# Editing a minibinder against a DUF7691 domain-containing protein

Our target is a DUF7691 domain-containing protein, or possibly one domain of it: MSSSLSVYLLDVAATRALVGSRNDQLLEVISDRFGDDLARDDNYFSYEIEQGAPKAYEALRAVVHGGPFSDEEDHAFQYGYAYKRLCSLTGSFLDNSSFTPHRGDWLSVVDQGLKALGITAVSVEEFSYGGLPSPLPYTFIPGCGEWTPGQIAQALEQFEATKRAVDESGEAPPLEPEVVDAVMQCLGWMRHAQERPGFGVIGFRS

Our starting minibinder is: GIYRIMKAHLSEEEAKKIYQMLEDSSNSDETSAEAFQKLYEDIVEELPKSPNLSPEDLPLLALFINGHIATLLFEAQFR

Co-folded model of the target and the binder:
């Protein structure tokens, strides 16, 4: 099975605060500017909508208002994509070339690489299993997770400690080149986040 | 995109002023994060001066602009 990871550089706390904010101006802006995109999404999910899933705008409104949400687990995916749309508006799309497409176990493999470099404060499996922010219902696809500014700062400190230890010992962990590329991409995301106050990463696996 | 979002909240003249600040940054050789943070802060100081922008909408517009500036910084460094 082939998956893809979409990652956004953004103010994490401010973006999460849009969920349940009841900010109707935000809904108006999205309807006015992204109406064609919402219609395109409704075409793509027309079968699920015929089966009772909310339309893209209805899902977005529910996310912004904090409910009500459909009782059907099979409808929750629309709330996940609505939240992803919010992240795309508040953030910058990050280079994900090491993660699109990827095999099902790739995130676990990259996390093993991160851990080999002493990095435990963040994981890429967070983006599969972390969850959408409360009160959004659980979704399997899209998966969602976040790296907070504090977690990123700790992860970069962990990496620097490993670099010093490797400089002293002369021994680096043996990692496959493609794992090195993915880990370096993750470190790049973290460095970009540190350049801006309050910035972190929110990622979606689909 | 960002210009149309700004026009939803600001007068034509105010939106044009802010957009020019963003364009001047995009056309410069500047790549430092500190310079782009200063750009954001300068814009946030200008926003409350708009008579058309309600205090409730200011944080939303600032959030959109902050995300756009992050994109500009990323593009400047990727150049």
């Amino acid at each position: 099975m082939s998956s893809s990871l979409s990652v956004y550089l953004l103010d994490v706390a401010a973006t999460r605060a849009l969920v349940g904010s009841r900010n109707d101006q935000l809904l108006e802006v999205i309807s006015d500017r992204f109406g064609d995109d919402l219609a395109r999404d409704d075409n793509y999910f027309s079968y699920e909508i015929e089966q009772g899933a909310p339309k893209a705008y209805e899902a977005l409104r529910a996310v912004v208002h904090g409910g009500p949400f459909s009782d059907e687990e099979d409808h929750a995916f629309q709330y996940g994509y609505a939240y992803k749309r919010l992240c795309s508006l508040t953030g910058s799309f990050l280079d994900n070339s090491s993660f699109t497409p990827h095999r099902g176990d790739w995130l676990s493999v990259v996390d093993q690489g991160l851990k080999a470099l002493g990095i435990t404060a963040v994981s890429v499996e967070e983006f599969s299993y972390g969850g959408l922010p409360s009160p959004l219902p659980y979704t399997f696809i899209p998966g969602c997770g976040e790296w907070t500014p504090g977690q990123i700062a700790q992860a970069l400190e962990q990496f620097e400690a490993t670099k010093r230890a490797v400089d002293e010992s002369g021994e680096a962990p043996p990692l496959e080149p493609e794992v090195v590329d993915a880990v370096m991409q993750c470190l790049g995301w973290m460095r970009h986040a540190q350049e801006r106050p309050g910035f972190g990463v929110i990622g979606f696996r689909s | 995109g960002i210009y149309r979002i700004m026009k939803a909240h600001l007068s034509e003249e105010e939106a044009k002023k802010i957009y020019q600040m963003l364009e001047d940054s995009s056309n410069s050789d500047e790549t430092s994060a500190e310079a782009f943070q200063k750009l954001y802060e300068d814009i946030v100081e200008e926003l409350p001066k708009s008579p058309n922008l309600s205090p409730e909408d200011l944080p939303l517009l600032a959030l959109f602009i902050n995300g756009h500036i992050a994109t500009l910084l990323f593009e400047a460094q990727f150049r």

Every structure here is predicted, and every outcome is computed from the modelled interface rather than measured.

## L to H at position 63

We begin with L to H at position 63, and predicted affinity falls sharply. In the parent, meaning the best design so far, L63 nestles against the target's A14, L18 and T90. With histidine, the model cannot place the binder reliably. A polar ring probably suits this largely nonpolar patch poorly.

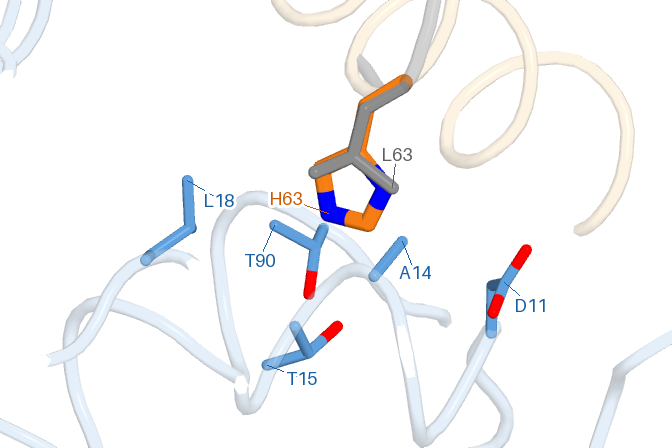
L to H at position 63, laid onto the parent's pose, with the old side chain gray, the new one orange and target residues, including A14, L18 and T90, blue. In every panel, a dashed line is a polar contact in that particular model; the description keeps to bonds found in a majority of the models.

## G to M at position 1

With G to M at position 1, the variant ranks about level with the parent. Glycine has no lasting contact, while methionine reaches the target's F34 and L89. An added contact, then, need not improve a design, and we keep the parent.

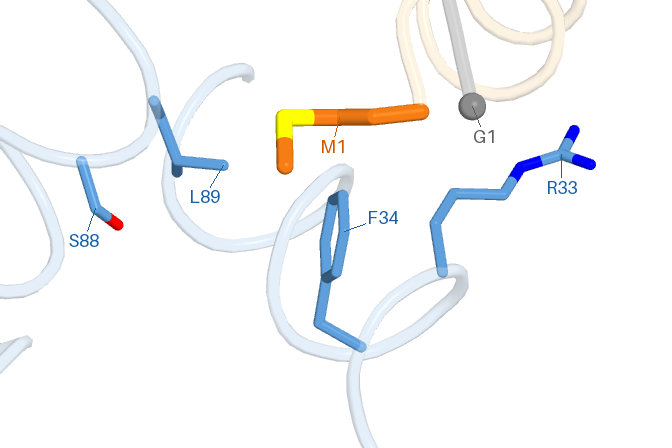
G to M at position 1, with target residues F34 and L89.

## D to N at position 57, F to I at position 64

Next we pair D to N at position 57 with F to I at position 64, and predicted affinity rises substantially. N57 lies against the target's Q25 as aspartate does, but without the charge. F64 touches the target's L26, L89 and T90, whereas the smaller I64 keeps only L89.

Elsewhere, binder I5 meets target V29, binder H9 hydrogen-bonds to target Q25, and binder F78 reaches target H192. Less bulk may let the helices settle more closely, though we cannot separate the two edits. This variant becomes the parent.

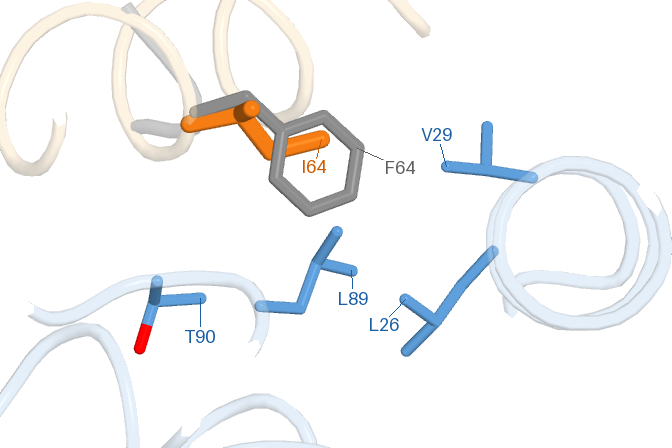
F to I at position 64, with target residues L26, V29, L89 and T90.

## Q to F at position 37

Changing Q to F at position 37 makes the design far less likely to bind, by the model. Glutamine hydrogen-bonds to the target's R196 and rests against P197. Phenylalanine keeps the P197 contact but has no oxygen on its side chain to accept that bond, and binder L73 loses touch with R196 too. This suggests that the arginine needs a polar partner here.

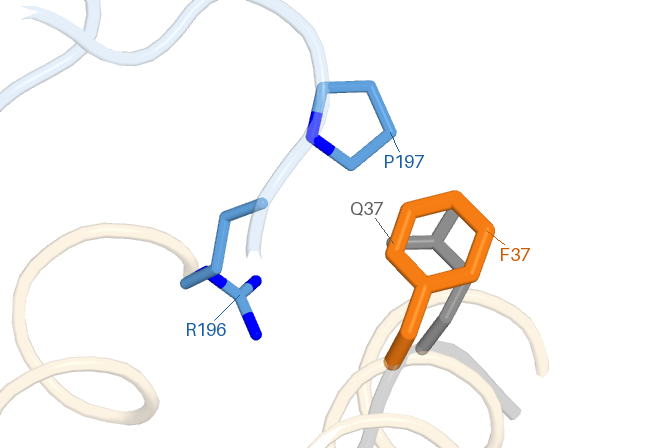
Q to F at position 37, with target residues R196 and P197.

## L to Q at position 63, L to Y at position 73, Q to K at position 77

This variant combines L to Q at position 63, L to Y at position 73 and Q to K at position 77, and it ranks far worse. In the parent, L63 covers the nonpolar patch, L73 leans on target R196, and Q77 hydrogen-bonds to target E195. No dependable complex emerges for the variant. Losing L63 is a plausible cause, given the histidine result, but either other edit may contribute.

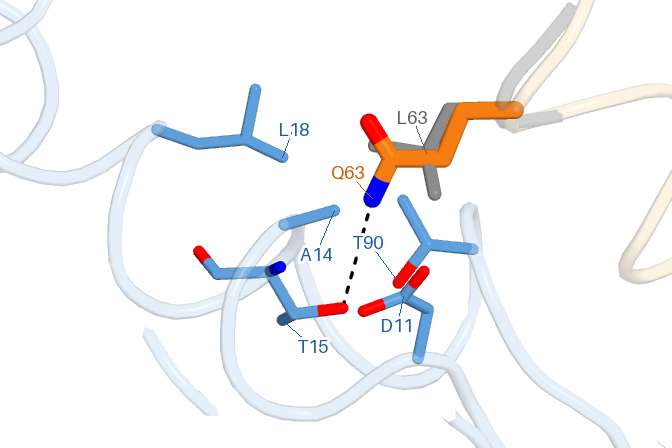
L to Q at position 63, with target residues A14, L18 and T90.

## F to V at position 36

Predicted affinity falls with F to V at position 36. Phenylalanine only grazes the target's R196, and valine actually sits more closely against it. New contacts appear elsewhere, including backbone hydrogen bonds, but the binder's A70, T71 and L73 lose their respective interactions with target F199, S92 and R196. Perhaps the large ring helps hold the binder's fourth helix, which carries those residues, in position.

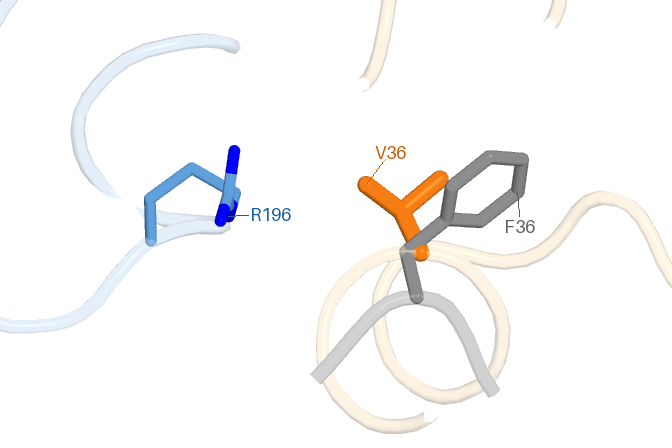
F to V at position 36, with target residue R196.

## I to E at position 5, Y to F at position 40, L to Y at position 63

Now take I to E at position 5, Y to F at position 40 and L to Y at position 63. The model finds this variant much less likely to bind. The parent's I5 touches target V29, its Y40 brushes target R196, and its L63 occupies the nonpolar patch. The variant's placement is too uncertain to read contacts from. A charge beside valine or a bulky tyrosine in the patch could each be responsible.

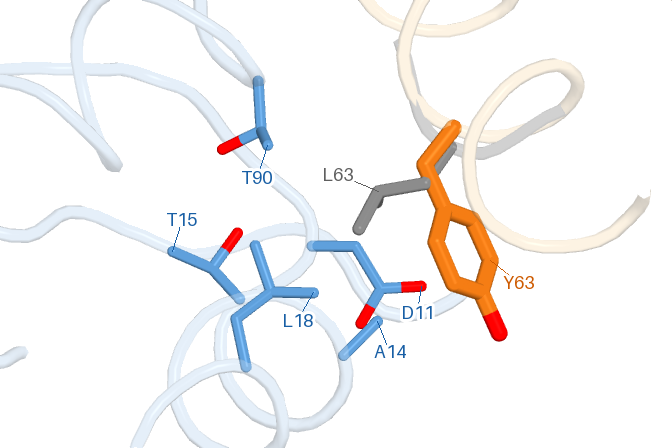
L to Y at position 63, laid onto the parent's pose, with target residues A14, L18 and T90.

## A to T at position 33, Q to Y at position 37, Q to L at position 77

Together, A to T at position 33, Q to Y at position 37 and Q to L at position 77 lower predicted affinity steeply. In the parent, A33 sits against target E195, while Q37 and Q77 hydrogen-bond to target R196 and E195. The model finds no convincing arrangement for the variant. Removing both amides may cost it this polar edge of the site, although no single edit can take the blame.

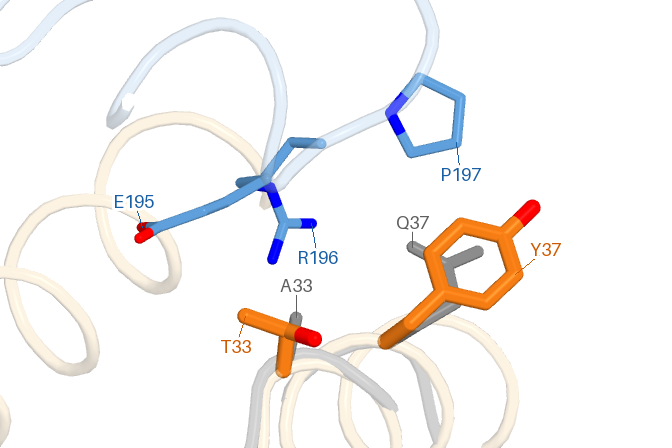
Q to Y at position 37 and A to T at position 33, with target residues E195, R196 and P197.

## F to W at position 36, G to S at position 67

The variant with F to W at position 36 and G to S at position 67 ranks far below the parent. Tryptophan, like phenylalanine, only skims target R196. G67 lies just within reach of the target's T90, S92 and F199; serine presses on T90 and hydrogen-bonds to the target backbone at T90 and G91. Meanwhile binder I64 loses target L89. Even a small side chain may wedge the surfaces apart, though the tryptophan could also matter.

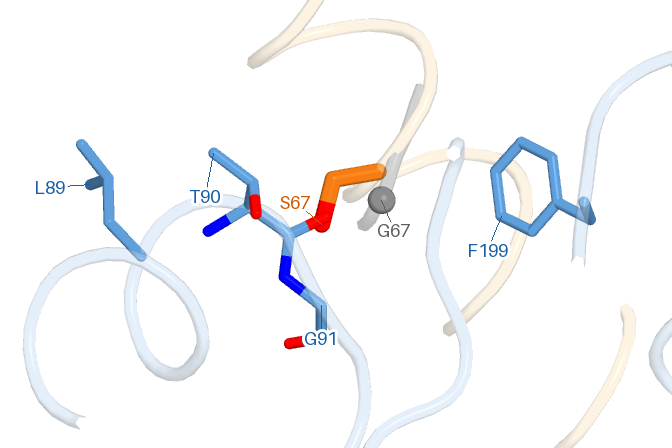
G to S at position 67, with target residues L89, T90, G91 and F199.

## Q to E at position 37, N to R at position 66, A to L at position 70

With Q to E at position 37, N to R at position 66 and A to L at position 70, predicted affinity drops a long way. Q37 and N66 both hydrogen-bond to target R196, and neither replacement does, even though glutamate carries the complementary charge. Leucine extends alanine's contact with target F199 to target L9 and R196. The extra packing may fail to repay the lost bonds, or may itself crowd the site.

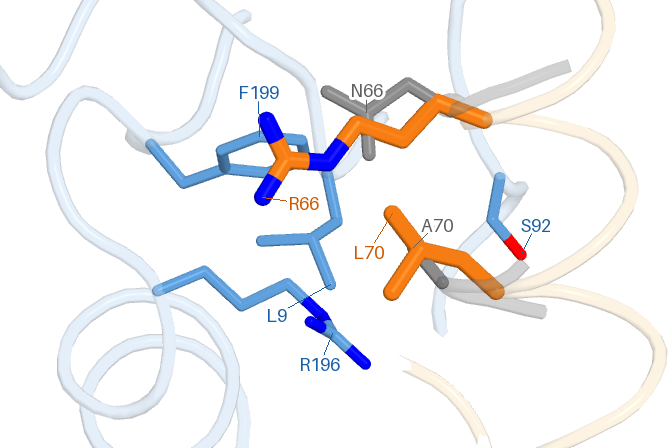
A to L at position 70 and N to R at position 66, with target residues L9, R196 and F199.

## N to G at position 66

On its own, N to G at position 66 ranks far worse. Asparagine hydrogen-bonds to the target's R196 and lies against F199. Glycine offers only a backbone bond to R196, and binder L73 loses that arginine as binder Y40 gains it. The amide side chain seems to matter, and glycine may also loosen the helix.

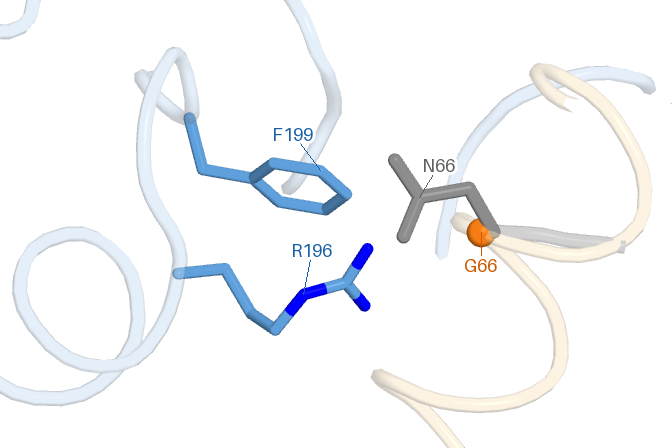
N to G at position 66, with target residues R196 and F199.

## L to F at position 60

By the model, L to F at position 60 makes binding less likely. Leucine contacts the target's Q25 and L26, while phenylalanine shifts to L26 and V29. Target Q25 gains a hydrogen bond from binder N57 but loses its packing with binder H9. Both side chains are hydrophobic, so size or shape is the likelier problem.

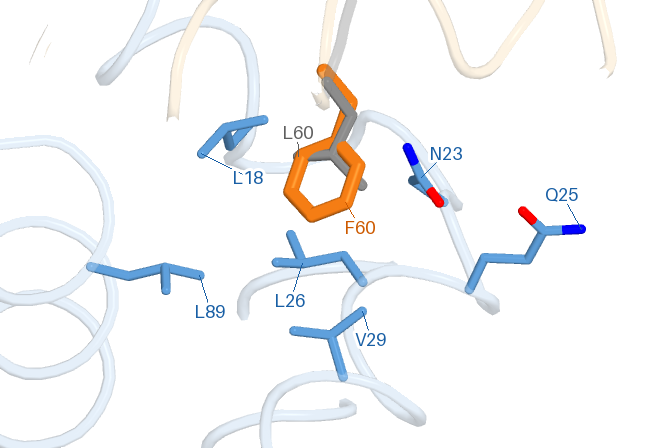
L to F at position 60, with target residues Q25, L26 and V29.

## E to W at position 23, F to R at position 78

Predicted affinity hardly moves with E to W at position 23 and F to R at position 78. Position 23 makes no consistent contact either way. Arginine gives up phenylalanine's contact with target H192, while binder F74 picks up target L9. The ring at position 78 appears dispensable, and the parent stays.

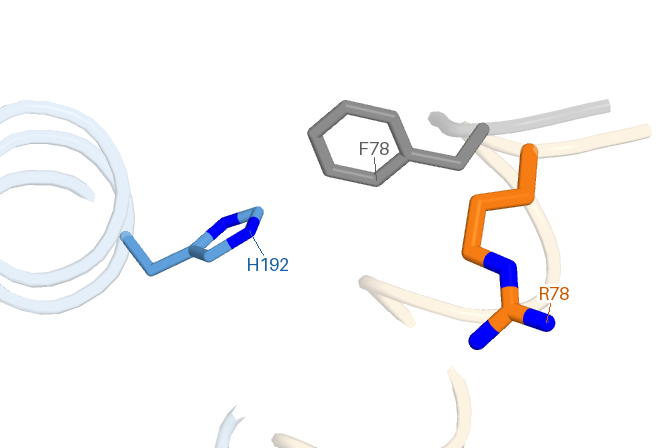
F to R at position 78, with target residue H192.

## F to K at position 74

When we change F to K at position 74, predicted affinity rises. Phenylalanine rests on the target's H192. Lysine keeps that contact, adds target L9, and hydrogen-bonds to the target's S92 and the backbone of F93, although binder F78 loses H192. Lysine probably suits this spot because its long carbon chain can pack while its amino tip reaches the loop. We carry this edit forward in the new parent.

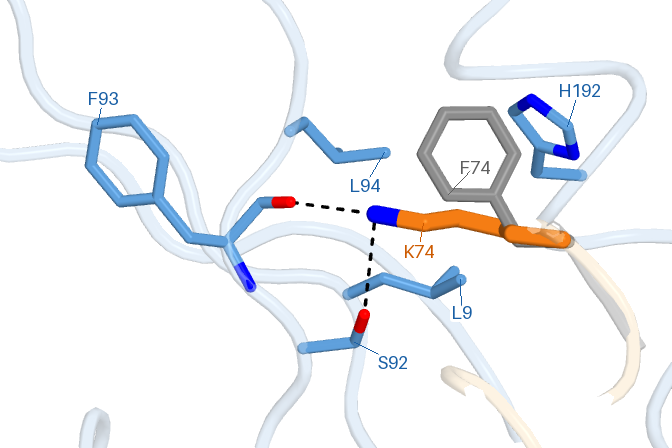
F to K at position 74, with target residues L9, S92, F93 and H192.

## A to L at position 70

Tried alone, A to L at position 70 ranks far worse than the parent. Alanine fits against target F199, and leucine touches target L9 as well. But binder K74 loses L9, and binder Q37 loses target P197. The larger side chain seems to displace its neighbor and disturb the fit farther away.

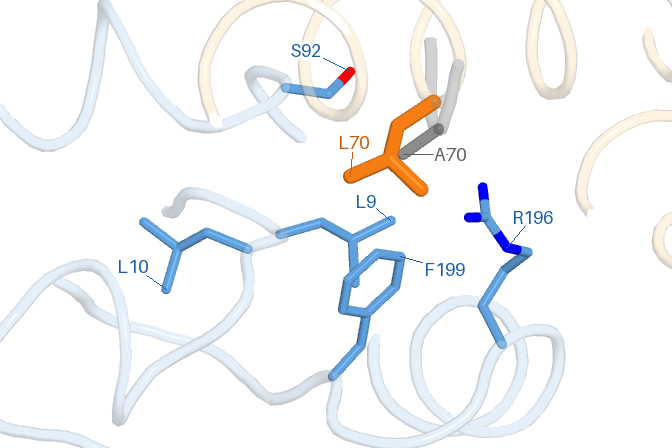
A to L at position 70, with target residues L9 and F199.

## I to T at position 5

The ranking is essentially unchanged by I to T at position 5. In the current parent, isoleucine lies against the target's V29 and R33. Threonine scarcely reaches them, while binder R4 gains a contact with target D32, which may compensate. We keep isoleucine.

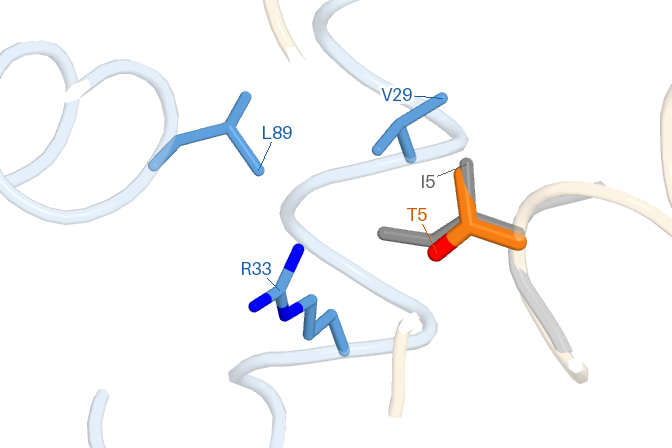
I to T at position 5, with target residues V29 and R33.

## H to F at position 9, S to K at position 25, P to K at position 48

Combining H to F at position 9, S to K at position 25 and P to K at position 48 raises predicted affinity. Histidine touches and hydrogen-bonds to target Q25; phenylalanine trades that bond for packing across target Q25 and V29. The backbone of binder A8 now bonds to Q25, and binder N57 bonds to target N23. Binder positions 25 and 48 have no stable target contact before or after, but they could affect the fold, so we cannot credit F9 alone. All three edits are kept.

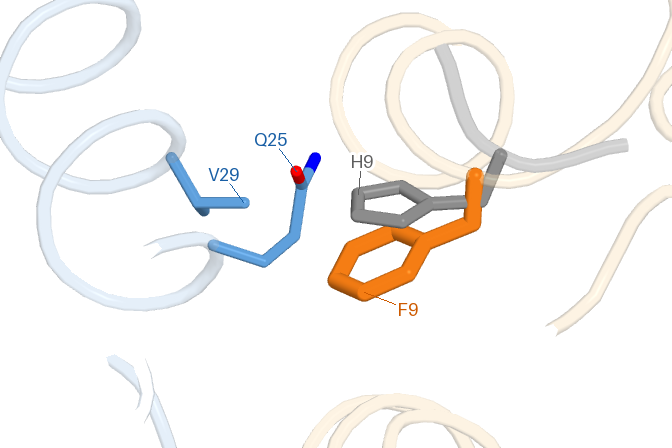
H to F at position 9, with target residues Q25 and V29.

## What this target wants from a binder

That variant is the best overall, and it ranks far better than the start. It carries F9, K25, K48, N57, I64 and K74: GIYRIMKAFLSEEEAKKIYQMLEDKSNSDETSAEAFQKLYEDIVEELKKSPNLSPENLPLLALIINGHIATLLKEAQFR

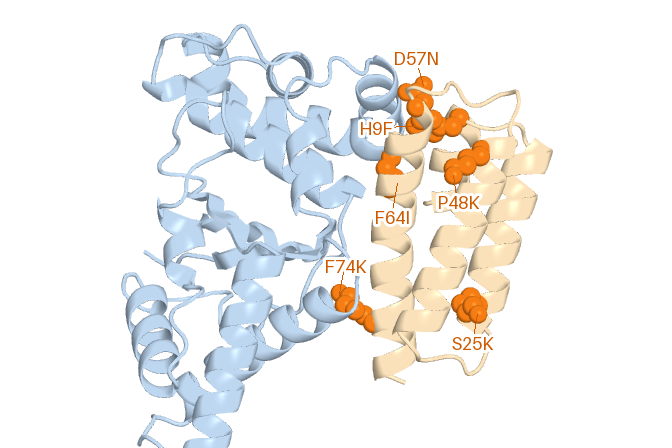
The whole final complex, with the target pale blue, the binder pale orange and side chains that differ from the start as orange spheres.

The model places this design confidently, with the fourth helix carrying most of the interface. The predictions favor medium-sized aliphatic side chains along its first stretch: L60 on target L26, L63 on target A14, L18 and T90, and I64 on target L89. Farther along, they favor small residues, with alanine at position 70 and, less certainly, glycine at position 67.

At the polar end, they favor amides at binder positions 37 and 66 to bond with target R196, and lysine at position 74 to join binder T71 at target S92. Binder Q77 bonds to target E195, though its contribution is never isolated. On the first helix, F9 against target Q25 and V29 belongs to a favored combination, while binder positions 1, 5, 23 and 78 tolerate at least one substitution each.

The predictions argue against polar or bulky replacements for L63, extra bulk at positions 60 and 70, shrinking F36, and removing either amide partner of target R196.